Side-chain choices in a nanobody against a DUF3006 protein

The target is a DUF3006 domain-containing protein from Halobacteria: MIDDGTYTAVLDRFEDDLAVLLVEGEEDLVGELVVEREELPEDGQHVDAVVTVVVEDGELDDVWYEEAETDERKESVQSRFDRLSERPPSDDDEEV

The binder is a nanobody with this starting sequence: QVQLVETGGGLVQPGGSLRLSCTASGFTVSDAAMNWVRQAPGKGLEWLSGIAFRSDRTYYADSVKGRFTISRDNAKNTLYLQMNSLQPDDTAVYFCAKPKSIRIIIFGPIGNLDYWGQGTQVTVSS

Predicted starting complex, target first:
């Protein structure tokens, strides 16, 4: 059972009308929440959405979409990908 | 009614491999977070591995990461644990287990596992 508290979670996937959220702890994932799509804010109903969830008595009490954090994580992934695409020797040595 | 039955245990030499099976009835194995747990002689329960609700996402305890692989076959309604590079410290009774609910799933803690199989003995010895 996840302890009462406020957690950051990331929407991992949809399963029919359900959304599966990966609940993050300080270092690692602490669990998963399976909720109805309708329980999520409209803006947070997409894969990779970052949300804040409030857990009380082993149930989802509240949830908010975190637009800034979602954008930041998407930007960080894109930045790493862009660097890998530019690092192959042929890219640097070729003026295509 | 939920039933879990482990098979595939036995005697194996150090360095050997075994594949354990957990046949589920009363539910579809993909519709649950499934777990493997072991209990060595005279020791407490140790969580080993889990596989997520309707996903290929897997989790492992550090003690078995890289040596053990959890998987499932939905057509046979069966969970598997492939155990490689077995050592004497891996001697234990091995259980499959699942929580009652899919709403909140925690991998690692034993206390949230509600349904257990009867276990299968694995002995690693020369």

Residues are numbered sequentially along each chain, without an antibody numbering scheme. All structures are computational predictions, and all outcomes are calculated from their interfaces rather than measured.

The site consists mostly of strands, where the target's nonpolar Leu18, Val20, Leu22 and Val34 lie among acidic residues and the basic Arg13. In the binder's CDR2 loop, Phe53 covers a largely nonpolar patch, Arg54 and Arg57 form salt bridges, and Tyr59 makes a hydrogen bond. CDR3 runs along the target strand from Glu32 to Val34, pairing backbone to backbone.

What happens when the binder takes Phe53 to Lys in CDR2 and Arg103 to His in CDR3?

Result: Predicted affinity falls. In the starting design, Phe53 rests against target Glu15, Leu18, Val20 and Val34, while Arg103 forms a salt bridge with target Glu39. The variant cannot be placed reliably on the target. A charge on the nonpolar patch or a lost ion pair could each be responsible.

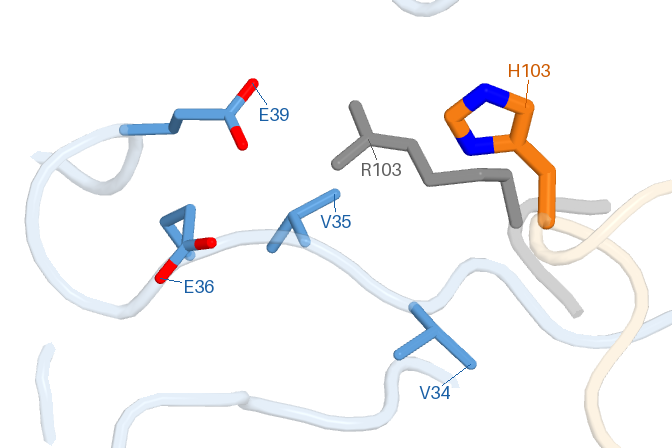
Arg103 to His, overlaid on the earlier pose, with the old side chain gray, the new one orange and target Val34, Val35, Glu36 and Glu39 blue. In every panel, a dashed line is a polar contact in that particular model; the description keeps to bonds found in a majority of the models.

How does Tyr59 to Ile, in CDR2, compare with the starting design?

Result: The variant underperforms in silico. Tyr59 hydrogen-bonds to target Glu32, and isoleucine has neither its reach nor its hydroxyl. Loss of that bond is a plausible cause, though the variant's binding geometry is uncertain.

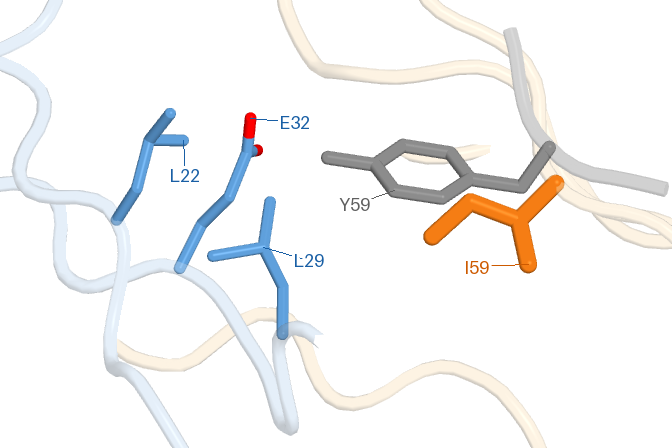
Tyr59 to Ile, near target Leu22, Leu29 and Glu32.

What about Tyr59 to His together with Ile102 to Phe in CDR3?

Result: The pair is predicted to destabilize the complex. Histidine can form hydrogen bonds but may fall short of target Glu32, and phenylalanine may crowd target Val34, where Ile102 packs. No dependable structure emerges, and neither substitution can be singled out.

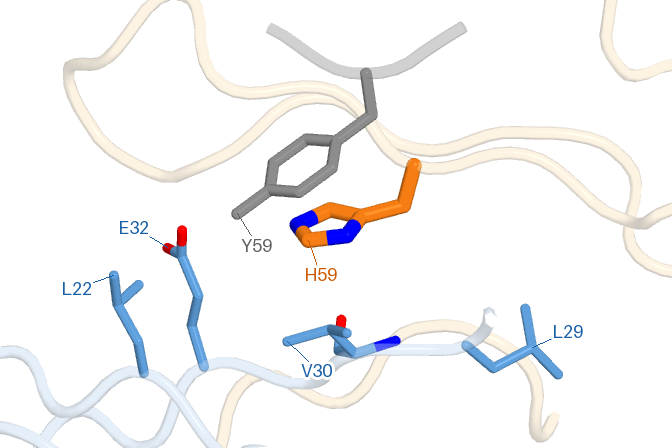
Tyr59 to His, near target Leu22, Leu29, Val30 and Glu32.

How does the binder respond to Arg57 to Tyr in CDR2 and Arg103 to Ser in CDR3?

Result: Predicted affinity decreases. Arg57 pairs with target Asp12 and touches Leu22, although it also sits near the like charge of target Arg13. Neutral replacements can keep neither this salt bridge nor the one from Arg103 to target Glu39. That cost may outweigh any relief of repulsion, but the new contacts are unresolved.

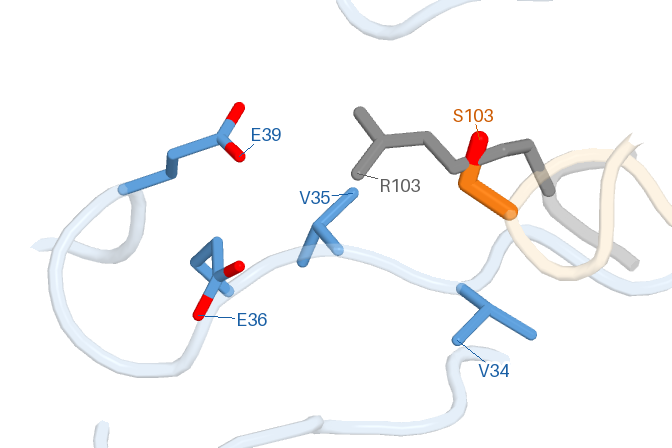
Arg103 to Ser, near target Val34, Val35, Glu36 and Glu39.

What follows from Tyr59 to Lys combined with Ile105 to His in CDR3?

Result: This variant underperforms the starting design in silico. Both original residues hydrogen-bond to target Glu32, with Ile105 doing so through its backbone. The substitutions may disturb this shared anchor from either side, though the model settles on no clear arrangement.

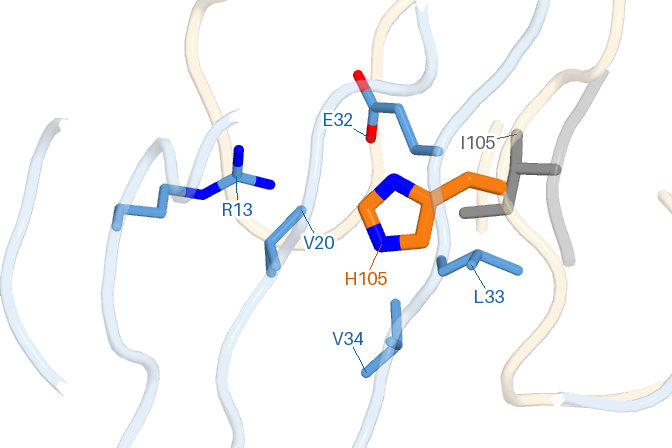
Ile105 to His, overlaid on the earlier pose, near target Val20, Glu32, Leu33 and Val34.

What do the neighboring CDR3 substitutions Ile104 to Val and Ile105 to Tyr do?

Result: They are predicted to destabilize the complex. Ile104 lies against target Leu33 and Gly58, beside the backbone bond made by Ile105. Valine may leave a gap, or tyrosine may be too bulky for the paired strands. Both remain guesses without a trustworthy pose.

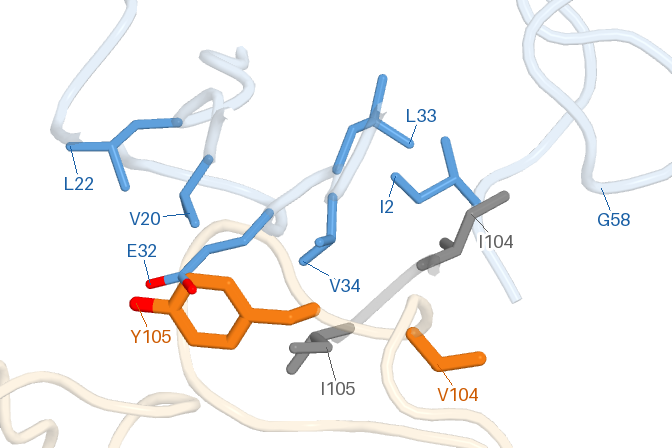
Ile104 to Val and Ile105 to Tyr, overlaid on the earlier pose, near target Glu32, Leu33, Val34 and Gly58.

How does Phe53 to Leu fare on its own?

Result: Predicted affinity falls. Leucine is still hydrophobic, but it lacks the broad ring that spans target Glu15, Leu18, Val20 and Val34. Its placement is uncertain, yet the outcome suggests that this patch calls for size and shape as well as nonpolar character.

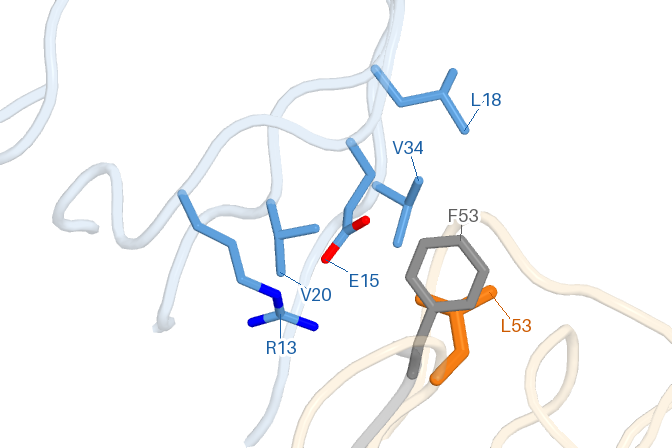
Phe53 to Leu, near target Arg13, Glu15, Leu18, Val20 and Val34.

What is the effect of Asn112 to Asp, farther along CDR3?

Result: Predicted affinity is essentially unchanged. Either side chain only grazes target Met1. Elsewhere, binder Phe107 gains packing against target Leu29 and Gly31, while binder Arg57 and Ile106 lose it with target Leu22 and Ile2, respectively. These shifts may cancel, and the starting design remains the best design so far.

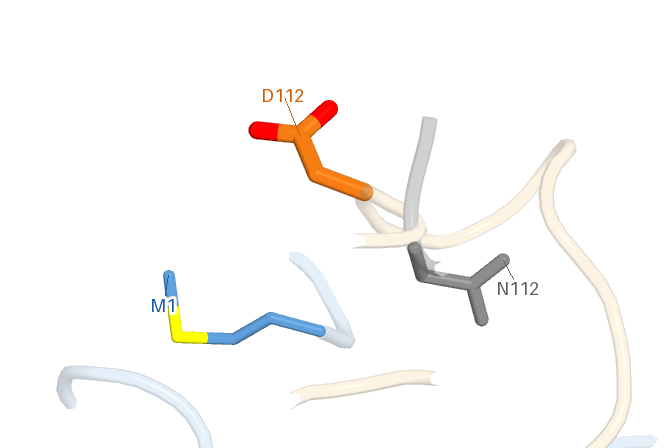
Asn112 to Asp, near target Met1.

And Ile105 to Asn alone?

Result: The variant underperforms in silico. Ile105 bonds to target Glu32 through backbone atoms that asparagine also has, yet no reliable complex is predicted. Side chains branched at the beta carbon favor an extended backbone, so isoleucine may help hold this stretch in shape for pairing.

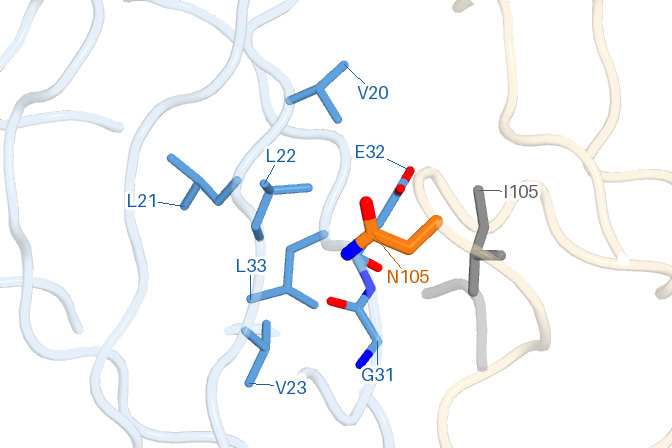
Ile105 to Asn, overlaid on the earlier pose, near target Leu22, Gly31, Glu32 and Leu33.

What happens with Ala52 to Gly in CDR2?

Result: Predicted affinity rises. Ala52 makes only glancing contact with target Arg13 and Glu32, and glycine just brushes Glu32. The gains appear in CDR3, where Phe107 adds a backbone hydrogen bond with target Val30 and packs against Gly31. Removing the methyl group may let the loops settle more closely. Gly52 is carried forward in the best design so far.

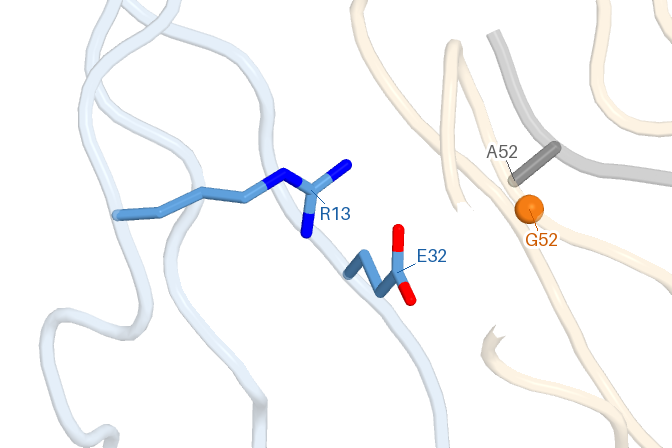
Ala52 to Gly, near target Arg13 and Glu32.

With Gly52 in place, what does Tyr59 to Ile do?

Result: It is predicted to destabilize the complex here too. Tyr59 now leans on target Leu29 as well as bonding to Glu32. The variant has no well-defined pose, but a purely nonpolar side chain seems unable to fill both roles.

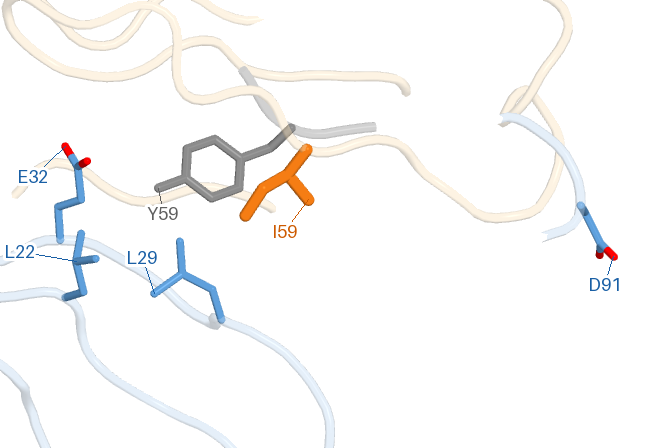
Tyr59 to Ile, near target Leu22, Leu29, Glu32 and Asp91.

How about Gly52 to Tyr?

Result: Predicted affinity falls sharply. Glycine scarcely meets target Glu32, and with tyrosine the binder cannot be positioned with confidence. Since glycine also outperforms alanine in silico, the likely explanation is that there is little room here for a side chain.

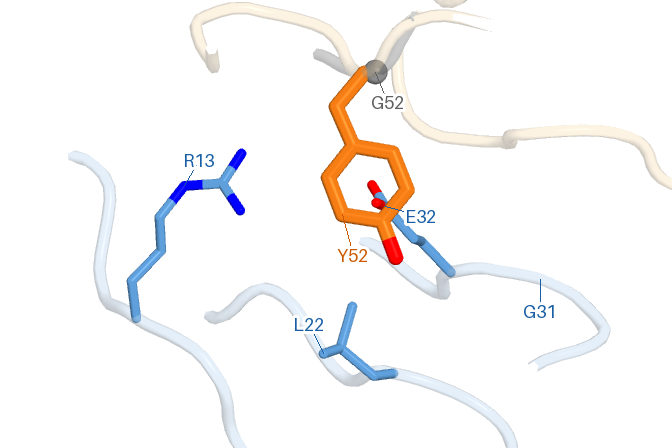
Gly52 to Tyr, overlaid on the earlier pose, near target Arg13, Leu22, Gly31 and Glu32.

What comes of Phe53 to Asp, one position along?

Result: The variant underperforms by a wide margin in silico. Its contacts cannot be assigned, but in the existing pose aspartate would put a negative charge beside target Glu15 and leave Leu18, Val20 and Val34 without the ring that covers them. Repulsion and lost packing probably add together.

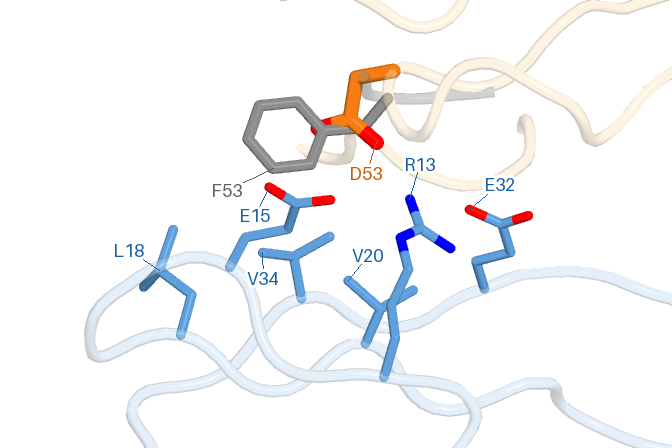
Phe53 to Asp, overlaid on the earlier pose, near target Glu15, Leu18, Val20 and Val34.

How does Arg103 to Tyr compare with the best design so far?

Result: Predicted affinity decreases. Tyrosine keeps the backbone hydrogen bond with target Val34 and adds packing against that residue. However, the salt bridge to target Glu39 disappears, and binder Phe107 no longer rests on target Gly31. The added packing apparently does not repay these losses.

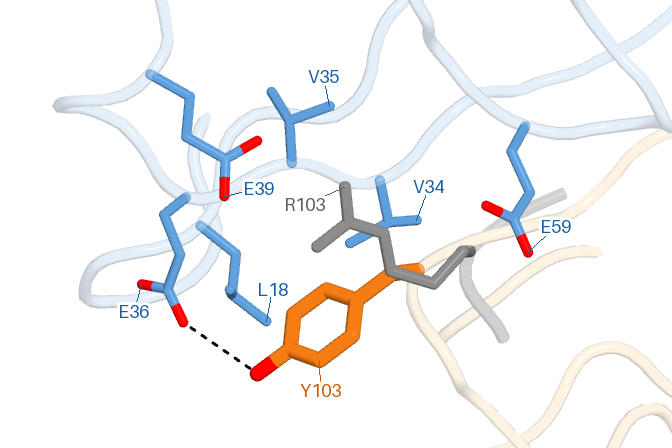
Arg103 to Tyr, near target Leu18, Val34, Glu39 and Glu59.

What does Pro109 to Asp do in CDR3?

Result: It is predicted to stabilize the complex. Proline has no consistent contact with the target, and aspartate only skims its Met1 and Ile2. Binder Asn112, however, gains a hydrogen bond to the backbone of target Met1. The benefit may be indirect, with the loop freed from proline's rigid ring. Asp109 joins Gly52 in the best design so far.

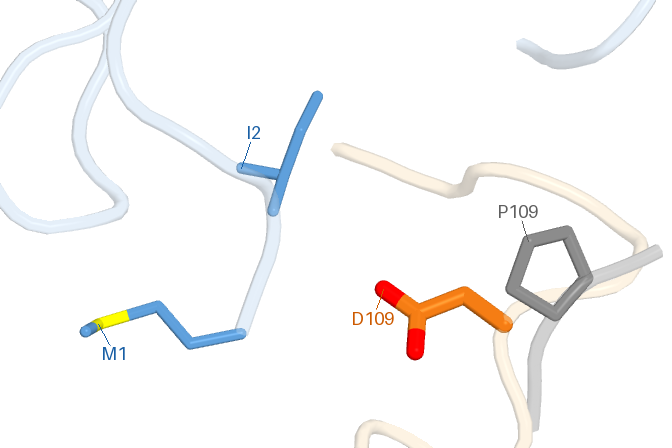
Pro109 to Asp, near target Met1 and Ile2.

On this background, what is the effect of Arg103 to Leu?

Result: Predicted affinity falls steeply. The backbone bond with target Val34 survives, but the salt bridge to Glu39 is gone, and binder Ile104 loses its packing against target Leu60. Together with the tyrosine variant, this suggests that arginine's charge and reach matter even when the backbone pairing holds.

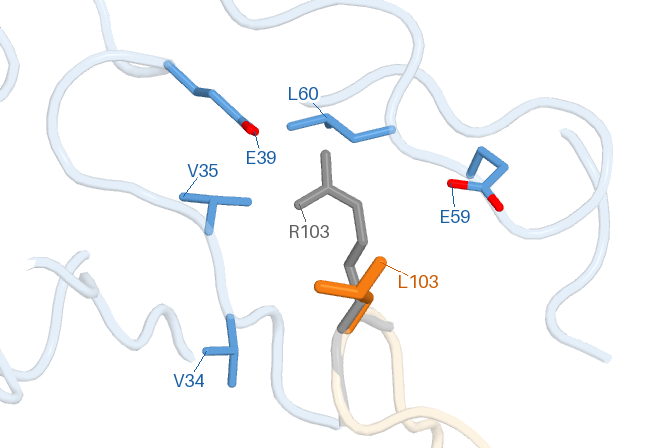
Arg103 to Leu, near target Val34, Glu39, Glu59 and Leu60.

What happens when Ser55 to Arg in CDR2 accompanies Ile105 to Val in CDR3?

Result: The variant far outperforms the best design so far in silico. Ser55 hardly reaches target Arg13 and Glu32, whereas arginine packs against Arg13 despite their like charges. Binder Arg54 also gains a salt bridge with target Glu15. Valine, beta-branched like isoleucine, keeps the backbone bond with target Glu32. Nearby acidic groups may make the arginine contact tolerable, but neither substitution is tested alone, so the credit cannot be divided. Both are carried forward.

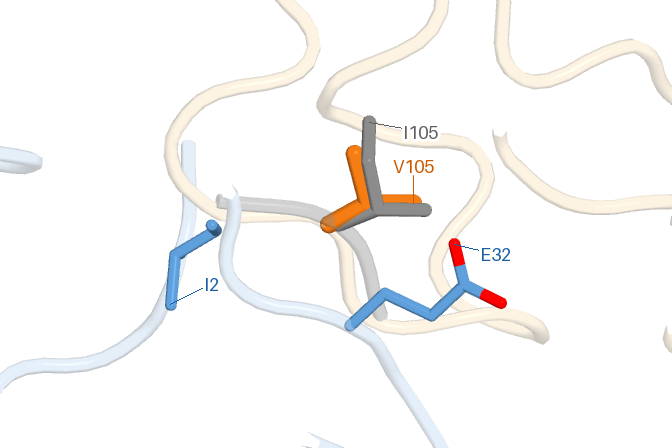
Ile105 to Val, near target Ile2 and Glu32.

How does this design respond to Tyr59 to Lys?

Result: Predicted affinity decreases greatly. Lysine forms a salt bridge with target Asp28 but gives up tyrosine's hydrogen bond to Glu32 and its packing against Leu29 and Val30. Binder Arg57 also comes near the positive target Arg13, and binder Ile106 trades target Tyr7 for Val30. A new ion pair seems a poor exchange for a well-fitted ring.

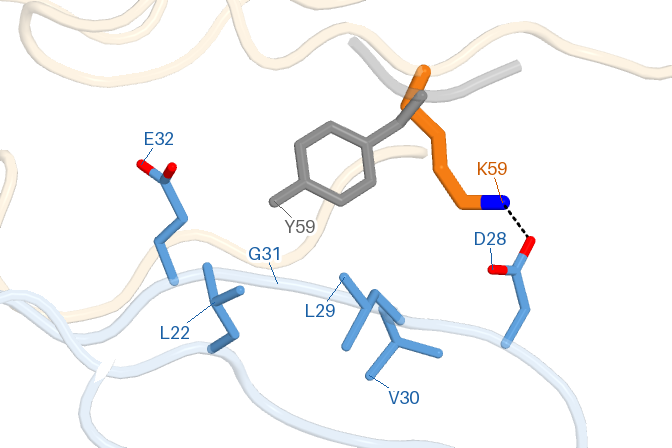
Tyr59 to Lys, near target Asp28, Leu29, Val30 and Glu32.

What about Phe53 to Tyr together with Tyr59 to Val?

Result: The pair is predicted to destabilize the complex severely. Tyr53 retains the backbone bonds to target Arg13 and Glu32 and most of the packing, but loses Leu18. Val59 still touches target Leu29 but loses Val30 and the hydrogen bond to Glu32. Other variants make position 59 a likely contributor, although the share of each substitution is unknown.

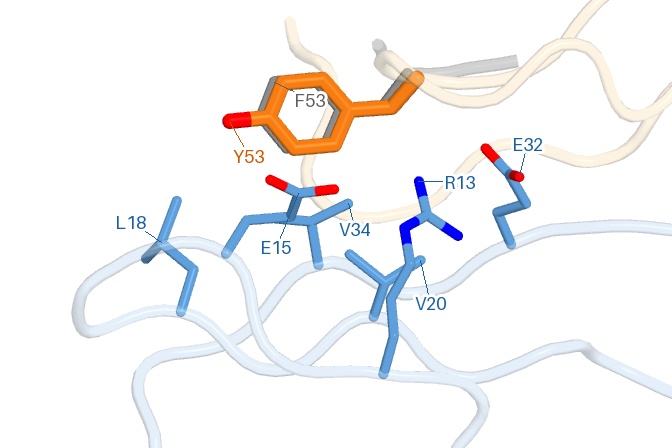
Phe53 to Tyr, near target Arg13, Glu15, Leu18, Val20, Glu32 and Val34.

The best design overall carries Ala52 to Gly, Ser55 to Arg, Ile105 to Val and Pro109 to Asp. It far outperforms the starting design in silico, and its interface is predicted with confidence.

Its sequence is: QVQLVETGGGLVQPGGSLRLSCTASGFTVSDAAMNWVRQAPGKGLEWLSGIGFRRDRTYYADSVKGRFTISRDNAKNTLYLQMNSLQPDDTAVYFCAKPKSIRIVIFGDIGNLDYWGQGTQVTVSS

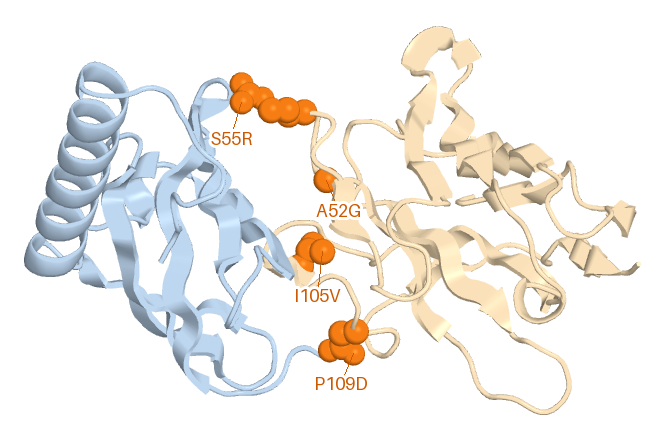
The whole final complex, with the target pale blue, the binder pale orange and the side chains that differ from the start as orange spheres.

What, then, does this target want from a binder? In CDR2, the predictions favor Phe53 over the target's Leu18, Val20 and Val34, and Tyr59 to combine packing on target Leu29 and Val30 with a hydrogen bond to Glu32. They favor arginines at binder positions 54, 57 and 103, paired with target Glu15, Asp12 and Glu39, respectively.

In CDR3, the modelled interface rests on backbone bonds from binder positions 103, 105 and 107 to target Val34, Glu32 and Val30, supported by the binder's nonpolar Ile102, Ile104, Ile106 and Phe107. Binder Gly111 and Asn112 hold target Met1. The predictions also favor glycine at 52, aspartate over proline at 109, and Arg55 together with Val105. They argue against bulk at 52, a smaller or charged side chain at 53, asparagine in place of a beta-branched residue at 105, and giving up Tyr59 or the charge of Arg103, even when the replacement makes a new contact.